The target is a DUF4388 domain-containing protein from Actinomycetes, and the sequence shown may be just one domain of it.

Target sequence: MSTSPSVLVVLGRDETSAAVLRCVRSFTGAGLLAVRGRIVAGEPVIDEEMFTNAWFDGRADLLLDLLTAWREQGIVFELRESLADADATALELEMLRNMIEAAQQDEERC

Its binding site is largely helical, and the binder is a nanobody of 124 residues.

Starting design: QVQLQESGGGLVQPGSSLRLSCAASGFTFSEDEMHWVRQAPGKGPEWVSSISEDGGTTNYATSVKGRFSISRDNPSKTLYLQMNSLRPEDSAVYYCAAPYLLVLILNPGGKKYRGQGTQVTVSS

In silico complex, binder last:
């Protein structure tokens, strides 16, 4: 059994509007200066361990819907997947959606 | 995690006043700007007003400016909307939101992120 991977969200370096900063602070609890610093440095602003029960109960749908809204608003971001000891690899939003939906269908149909 | 409870709505006549409240818990209320959003039957959600963390900056949709007043009490983690000179077109369910919830609520599939809200009905 491997550990659960993390999903990382990296915003485009110009995505430093007050609205984006406040959204990330509201979503993660991180301070505005820290969020801005991560954006400018190209570092993740969101970092969540996926596929735990707590994540499915409270965060997975929120994250997916937030990212979908950002894509529709033209906010530039990329997703990465990281497992301990490995470099993060690119993750597509549609792949994240499929992974979440597949896990939810399996639980409902068991 | 974040819990927002709206109250203070009711059935009133045009020209009346109402004061809406939003009790917040589960996040650092005093560090976030807050918003009011409303949704009338058959319409999409509409942003109404916002207030900065310290209460010093307020903004209003054109349709309510001059009639509505947003305020907050950070020690009690409570957001308010004073609504004066109410009109039939103000009839809606009113919701409060933190910034990330605002993004979700205003997105076309965001219906599931709206809580119960508080109903305001203005009718003669």
């Amino acid at each position: 059994m491997s550990t659960s991977p993390s999903v990382l969200v990296v915003l485009g370096r110009d995505e430093t509007s007050a609205a984006v900063l406040r959204c990330v602070r509201s979503f993660t609890g991180a301070g505005l200066l820290a969020v801005r610093g991560r954006i400018v440095a190209g570092e993740p602003v969101i970092d969540e361990e996926m596929f735990t029960n707590a994540w499915f109960d409270g965060r997975a749908d929120l994250l997916l819907d937030l990212l979908t809204a950002w894509r529709e608003q033209g906010i530039v971001f990329e997703l990465r997947e990281s497992l301990a000891d490995a470099d993060a690899t690119a993750l597509e939003l549609e792949m994240l959606r499929n992974m979440i939906e597949a896990a939810q269908q399996d639980e409902e149909r068991c | 995690q974040v819990q927002l409870q709206e109250s203070g709505g009711g059935l009133v006549q045009p020209g009346s006043s109402l004061r809406l409240s939003c009790a917040a818990s589960g996040f650092t209320f005093s560090e976030d700007e807050m918003h009011w959003v409303r949704q009338a039957p058959g319409k999409g959600p509409e942003w109404v007003s916002s207030i900065s963390e310290d209460g010093g900056t307020t903004n209003y949709a054109t349709s309510v400016k001059g009639r509505f007043s947003i305020s907050r009490d950070n020690p009690s983690k409570t957001l308010y909307l004073q609504m004066n000179s109410l009109r039939p077109e103000d009839s809606a369910v009113y919701y409060c939101a933190a910034p990330y919830l605002l993004v979700l609520i205003l997105n076309p599939g965001g219906k599931k992120y709206r809580g119960q809200g508080t109903q305001v009905t203005v009718s003669s």

Numbering is sequential along each chain and follows no antibody scheme. One side of the target's site carries the basic Arg22 and Arg25, along with Cys23, Ser26 and Phe27. The other mixes the acidic Asp61, Asp65 and Glu72 with the nonpolar Leu62, Leu66 and Ala69.

All structures and outcomes here are computed predictions, untested by experiment. Each trial alters the best variant so far, called the working design, and only changes that rank better are carried forward.

## Trial 1: Positions 33, 107 and 109

The binder takes three changes: Glu33 to Asp in CDR1, and Asn107 to Ala and Gly109 to Arg in CDR3. Glu33 rests against the target's Arg22 in a salt bridge, Asn107 touches target Ala69 and hydrogen-bonds to Glu72, and Gly109 has no steady partner.

The variant ranks better and becomes the working design. Asp33 pairs with both target Arg22 and Arg25, Ala107 only grazes Ala69, and Arg109 forms a salt bridge with Glu72. Better charge pairing is the likely reason, though no single change can be credited.

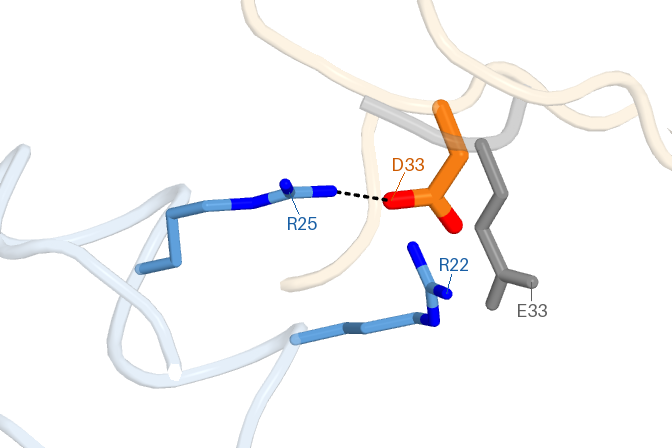
Glu33 to Asp beside target Arg22 and Arg25, with the old side chain gray, the new one orange and target residues blue. Here and below, any dashes link polar atoms that lie close in one sampled model; some don't hold up in repeat predictions, and the text doesn't count them.

## Trial 2: Position 33

Asp33 to Phe replaces the binder's partner for target Arg22 and Arg25. Predicted binding is greatly reduced, and no reliable pose emerges. A bulky, neutral ring probably cannot stand in for a carboxylate beside these positive charges.

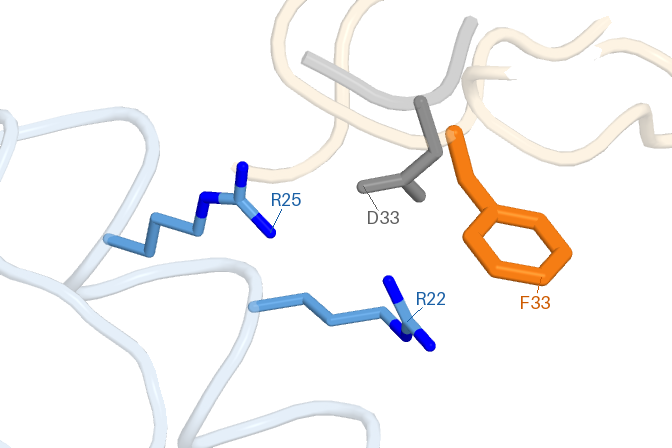
Asp33 to Phe, with target Arg22 and Arg25.

## Trial 3: Position 99

Pro99 to Gln alters a CDR3 residue lying against target Arg22 and Ser26. The variant ranks far worse. Its contacts are uncertain, but proline may supply both a compact surface and a backbone restraint that glutamine lacks.

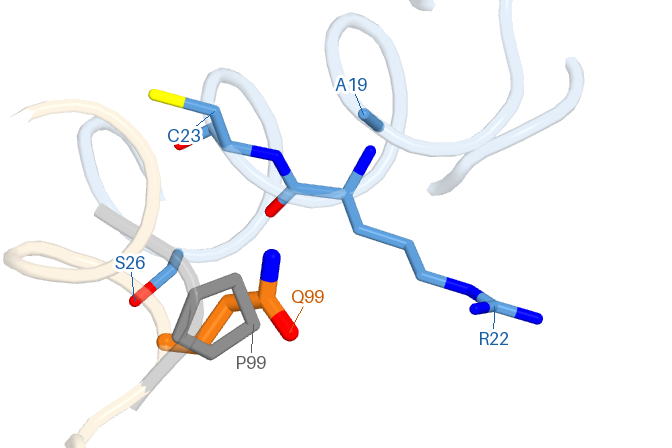
Pro99 to Gln near target Arg22, Cys23 and Ser26.

## Trial 4: Position 100

The change is Tyr100 to Asn in CDR3. The tyrosine contacts target Ser26, Phe27 and Leu62, and makes a backbone hydrogen bond to Ser26. Replacing it is expected to hurt badly, and leaves no trustworthy pose. A small polar amide probably covers this partly nonpolar patch poorly.

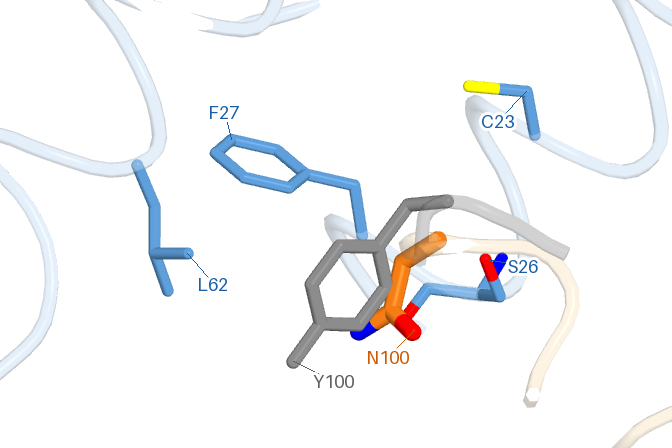
Tyr100 to Asn, laid onto the earlier pose, with target Ser26, Phe27 and Leu62.

## Trial 5: Positions 33, 100 and 112

Asp33 to Glu, Tyr100 to Leu and Lys112 to Ala come together. On the target, Asp33 pairs with Arg22 and Arg25, Tyr100 covers the Phe27 patch, and Lys112 of CDR3 pairs with Asp65. The variant is predicted to bind much more weakly and cannot be placed reliably. Losing an aromatic ring and a salt bridge could both contribute.

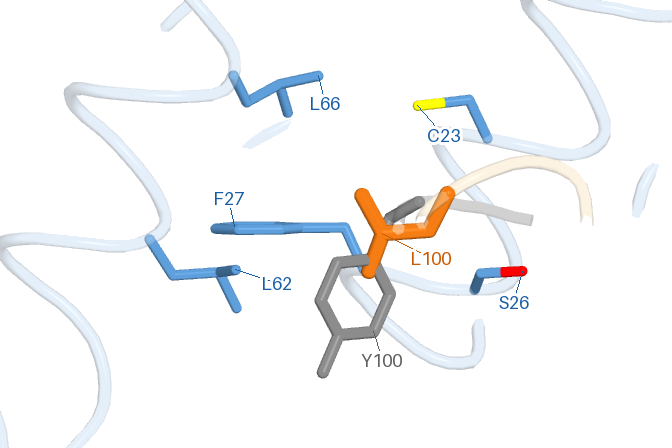
Tyr100 to Leu among target Ser26, Phe27, Leu62 and Leu66.

## Trial 6: Position 104

Leu104 to Tyr enlarges a CDR3 side chain that sits against target Asp65 and Leu66. It ranks far worse, without a dependable pose. The space against this helix may be too tight for a phenol ring.

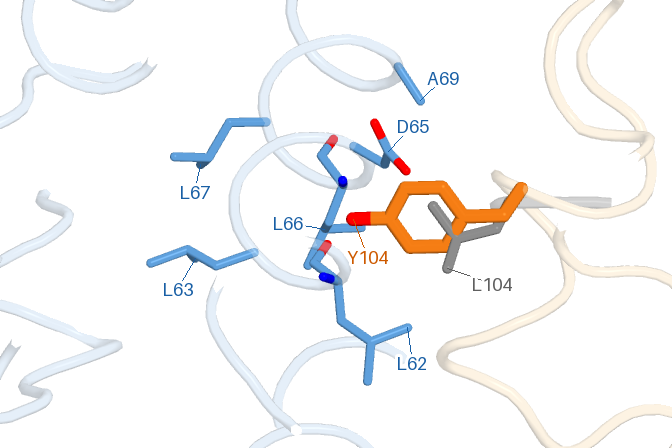
Leu104 to Tyr, laid onto the earlier pose, near target Asp65, Leu66 and Ala69.

## Trial 7: Position 31

Glu31 to Arg reverses the charge of a CDR1 residue that only brushes target Arg25. Predicted binding is improved, and the change joins the working design. Arg31 touches Arg25 just as lightly, so the contacts do not explain the gain.

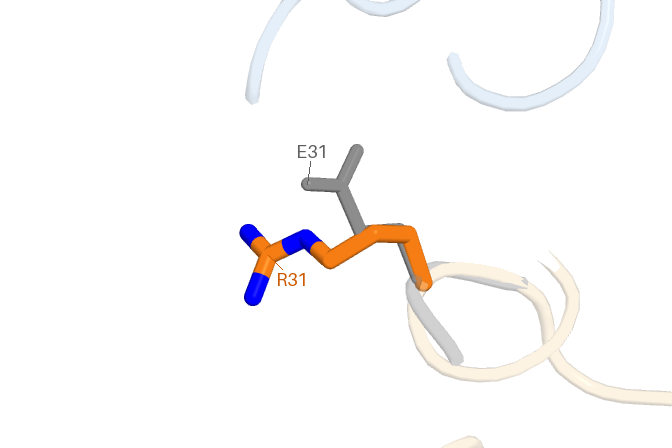
Glu31 to Arg, with no target residue close enough to draw.

## Trial 8: Positions 99, 103 and 104

CDR3 receives Pro99 to Leu, Val103 to Ser and Leu104 to Tyr. The proline meets target Arg22 and Ser26, the valine Cys23 and Leu66, and the leucine Asp65 and Leu66. The combination ranks far worse, and its pose is uncertain. Tyr104 alone is already very costly, so little can be inferred about the other two.

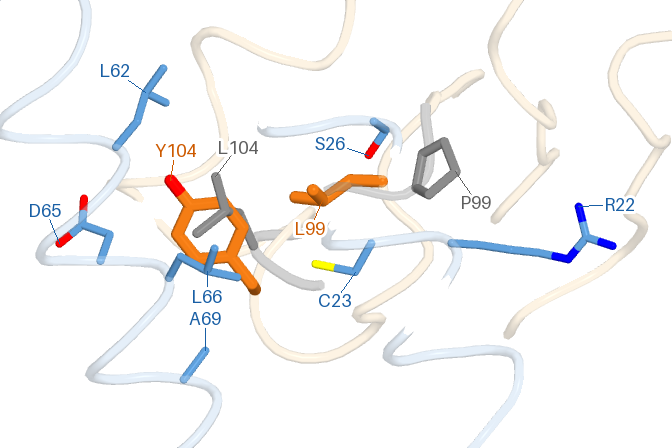
Leu104 to Tyr and Pro99 to Leu, laid onto the earlier pose, with target Arg22, Ser26, Asp65 and Leu66.

## Trial 9: Positions 33, 100 and 109

Asp33 to Glu and Tyr100 to Leu now accompany Arg109 to Leu. The first two face the target's arginine pair and Phe27 patch, while Arg109 at this stage lies near the like-charged target Arg97. Predicted binding is sharply reduced, with no reliable pose. Any relief of repulsion seems to be outweighed. Because the starting design accommodates Glu33, suspicion falls on Leu100, though it is not tested alone.

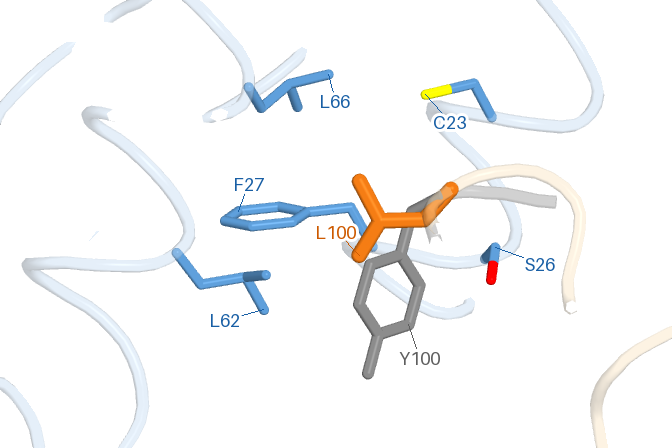
Tyr100 to Leu beside target Cys23, Ser26, Phe27 and Leu62.

## Trial 10: Position 113

Tyr113 to Phe removes a hydroxyl from a CDR3 residue that lies against target Leu62 and Asp65 and hydrogen-bonds to the latter. The variant is predicted to bind far more weakly. Its contacts cannot be assigned, but since the ring remains, the hydroxyl's bond to the carboxylate is probably what is missed.

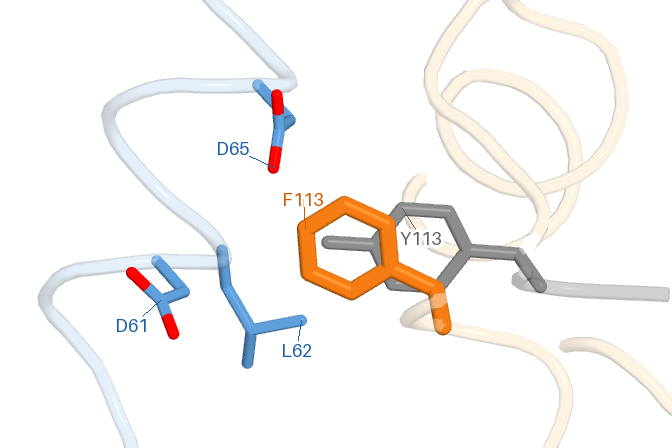
Tyr113 to Phe, with target Asp61, Leu62 and Asp65.

## Trial 11: Positions 99, 100 and 104

Pro99 to Leu, Tyr100 to Ala and Leu104 to Gly replace residues that together cover target Arg22, Ser26, Phe27, Leu62, Asp65 and Leu66. The set is expected to hurt severely and yields no credible pose. Lost packing surface and a looser CDR3 are plausible causes.

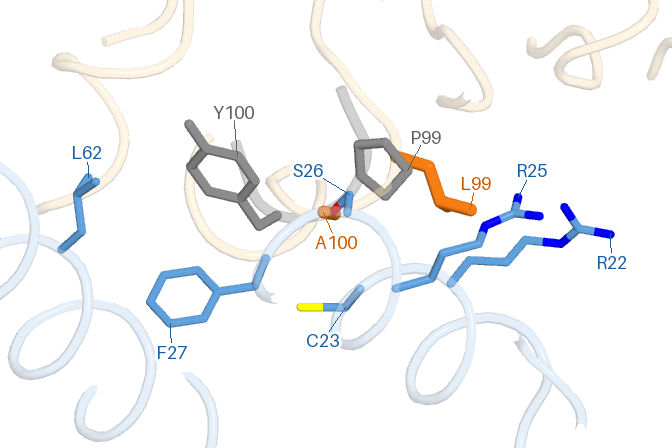
Tyr100 to Ala and Pro99 to Leu, laid onto the earlier pose, near target Arg22, Ser26, Phe27 and Leu62.

## Trial 12: Position 31

Arg31 to Tyr puts a ring where the binder makes only glancing contact with target Arg25. This ranks worse. Tyr31 gains a backbone hydrogen bond to Arg25, so the contacts leave the decline unexplained.

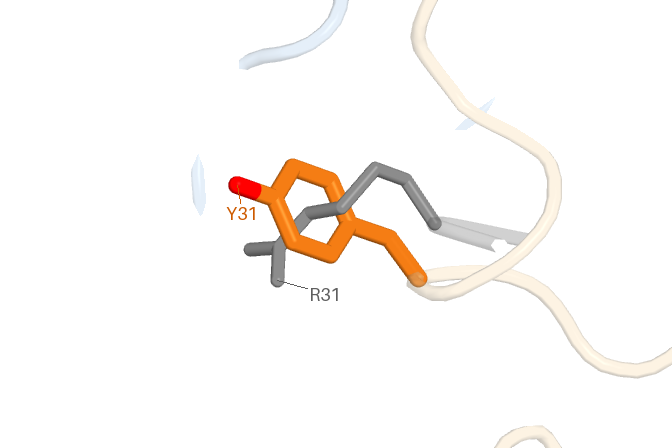
Arg31 to Tyr, with no target residue near enough to show.

## Trial 13: Position 104

Leu104 to Ile moves the branch point of the side chain resting on target Asp65 and Leu66. Predicted binding is essentially unchanged, and the working design keeps leucine. Ile104 touches the same residues, probably because its size is similar. Elsewhere, the binder's Lys112 and Tyr113 lose their polar bonds to target Asp65, perhaps offset by Arg109 no longer lying near target Arg97.

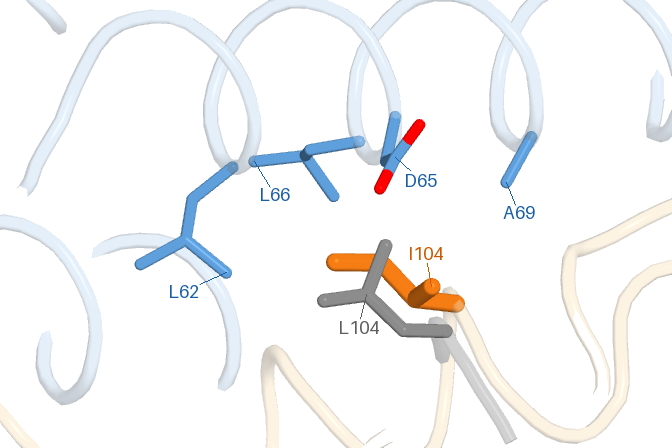
Leu104 to Ile among target Leu62, Asp65, Leu66 and Ala69.

## Trial 14: Position 113

Tyr113 to Val shortens the side chain that contacts target Leu62 and hydrogen-bonds to Asp65. The variant ranks far worse and has no dependable pose. Like phenylalanine, valine lacks the hydroxyl, and it probably gives up packing as well.

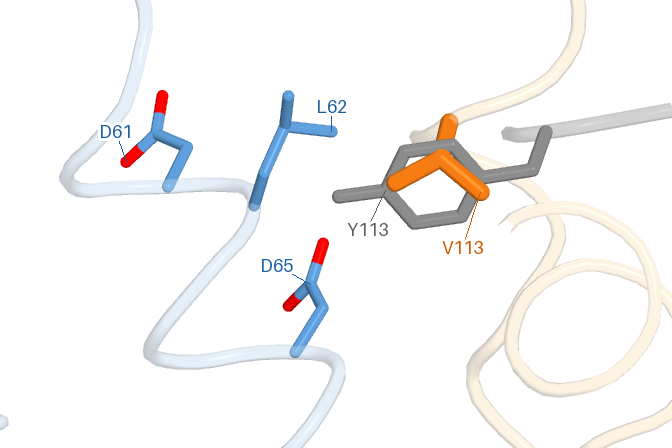
Tyr113 to Val, with target Asp61, Leu62 and Asp65.

## Trial 15: Position 108

Pro108 to Gly exchanges a rigid CDR3 residue, resting against target Glu72, for a flexible one. The variant is predicted to bind much more tightly and becomes the working design.

Gly108 has no steady target contact. However, the binder's Arg109 leaves target Arg97, lies against Thr68 and pairs with Glu72, while Tyr113 gains a hydrogen bond to the backbone of target Leu62. Glycine probably frees the loop to position other residues better.

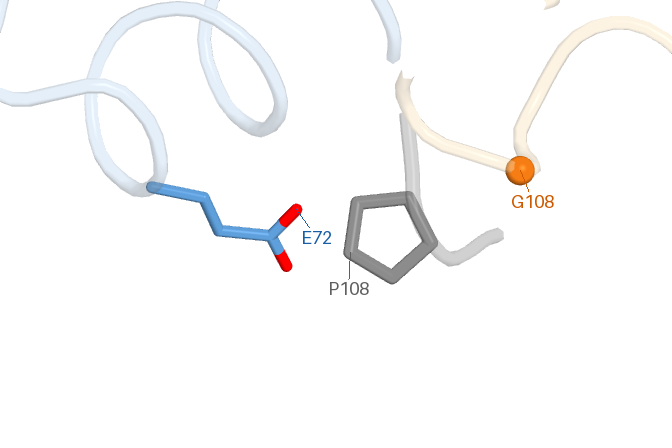
Pro108 to Gly beside target Glu72.

## Trial 16: Position 104

Leu104 to Ile is tried in the Gly108 background, where leucine still meets target Asp65 and Leu66. It ranks worse. Isoleucine keeps those contacts, but the binder's Arg31 loses its backbone hydrogen bond to target Arg25, and Pro99 loses contact with Arg22. The altered branching may shift how the binder sits, with a cost that depends on the surrounding loop.

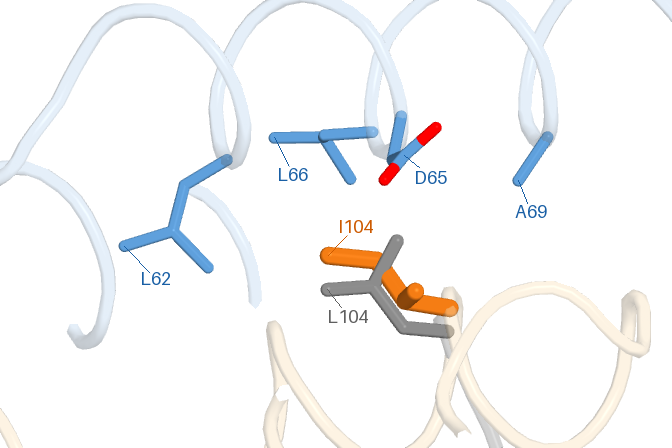
Leu104 to Ile near target Leu62, Asp65, Leu66 and Ala69.

## Trial 17: Positions 31, 107 and 113

The changes are Arg31 to Pro, Ala107 to Ile and Tyr113 to Leu. The backbone of Arg31 bonds to target Arg25, Ala107 sits on target Ala69, and Tyr113 both touches and hydrogen-bonds to target Asp61, Leu62 and Asp65. Predicted binding is greatly reduced, and the pose is unresolved. Losing the tyrosine could suffice, judging by its other replacements, but all three changes may contribute.

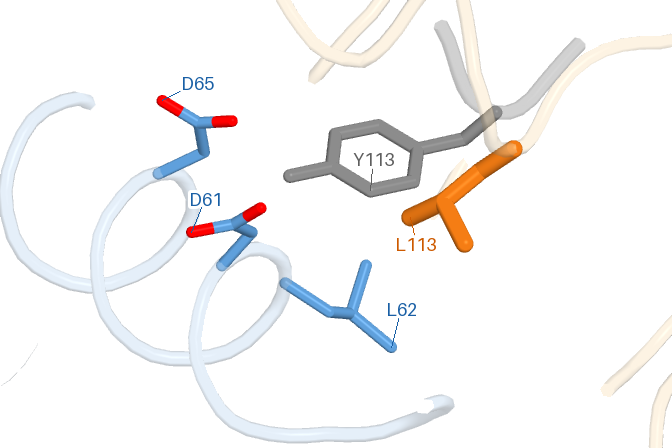
Tyr113 to Leu, laid onto the earlier pose, with target Asp61, Leu62 and Asp65.

## What the predictions favor

The best design overall is that of trial 15, which ranks far better than the start and has a confidently predicted interface. It carries Glu31 to Arg, Glu33 to Asp, Asn107 to Ala, Pro108 to Gly and Gly109 to Arg.

Final design: QVQLQESGGGLVQPGSSLRLSCAASGFTFSRDDMHWVRQAPGKGPEWVSSISEDGGTTNYATSVKGRFSISRDNPSKTLYLQMNSLRPEDSAVYYCAAPYLLVLILAGRGKKYRGQGTQVTVSS

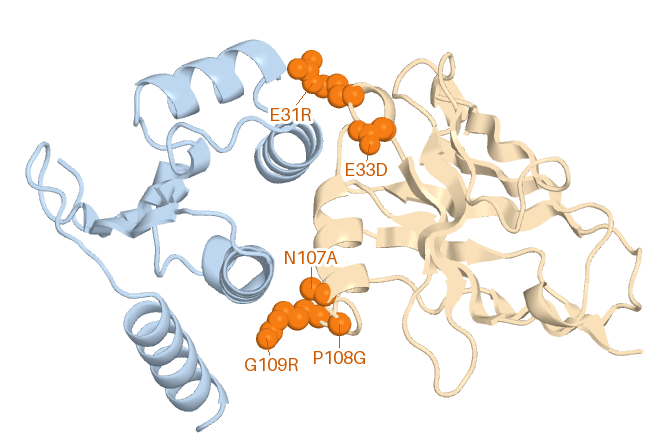
The final complex, with the target pale blue, the binder pale orange and side chains that differ from the start as orange spheres.

The predictions favor a binder that complements both charged sides of the site. Its acidic Asp33 and Glu53 meet target Arg22 and Arg25, while its Arg109 pairs with target Asp65 and Glu72, and its Lys112 with target Asp61.

Between these, CDR3 supplies closely fitted packing through a compact Pro99, an aromatic Tyr100 and the aliphatic Val103 and Leu104. Binder position 113 appears to need tyrosine, hydroxyl included. Glycine is favored over proline at 108, apparently for the freedom it gives the loop, and arginine is preferred at 31 for reasons the contacts do not reveal.

The binder changes to avoid, by these predictions, are a neutral ring at 33, a small polar residue at 100, added bulk or altered branching at 104, and the loss of Pro99 or of the Tyr113 hydroxyl.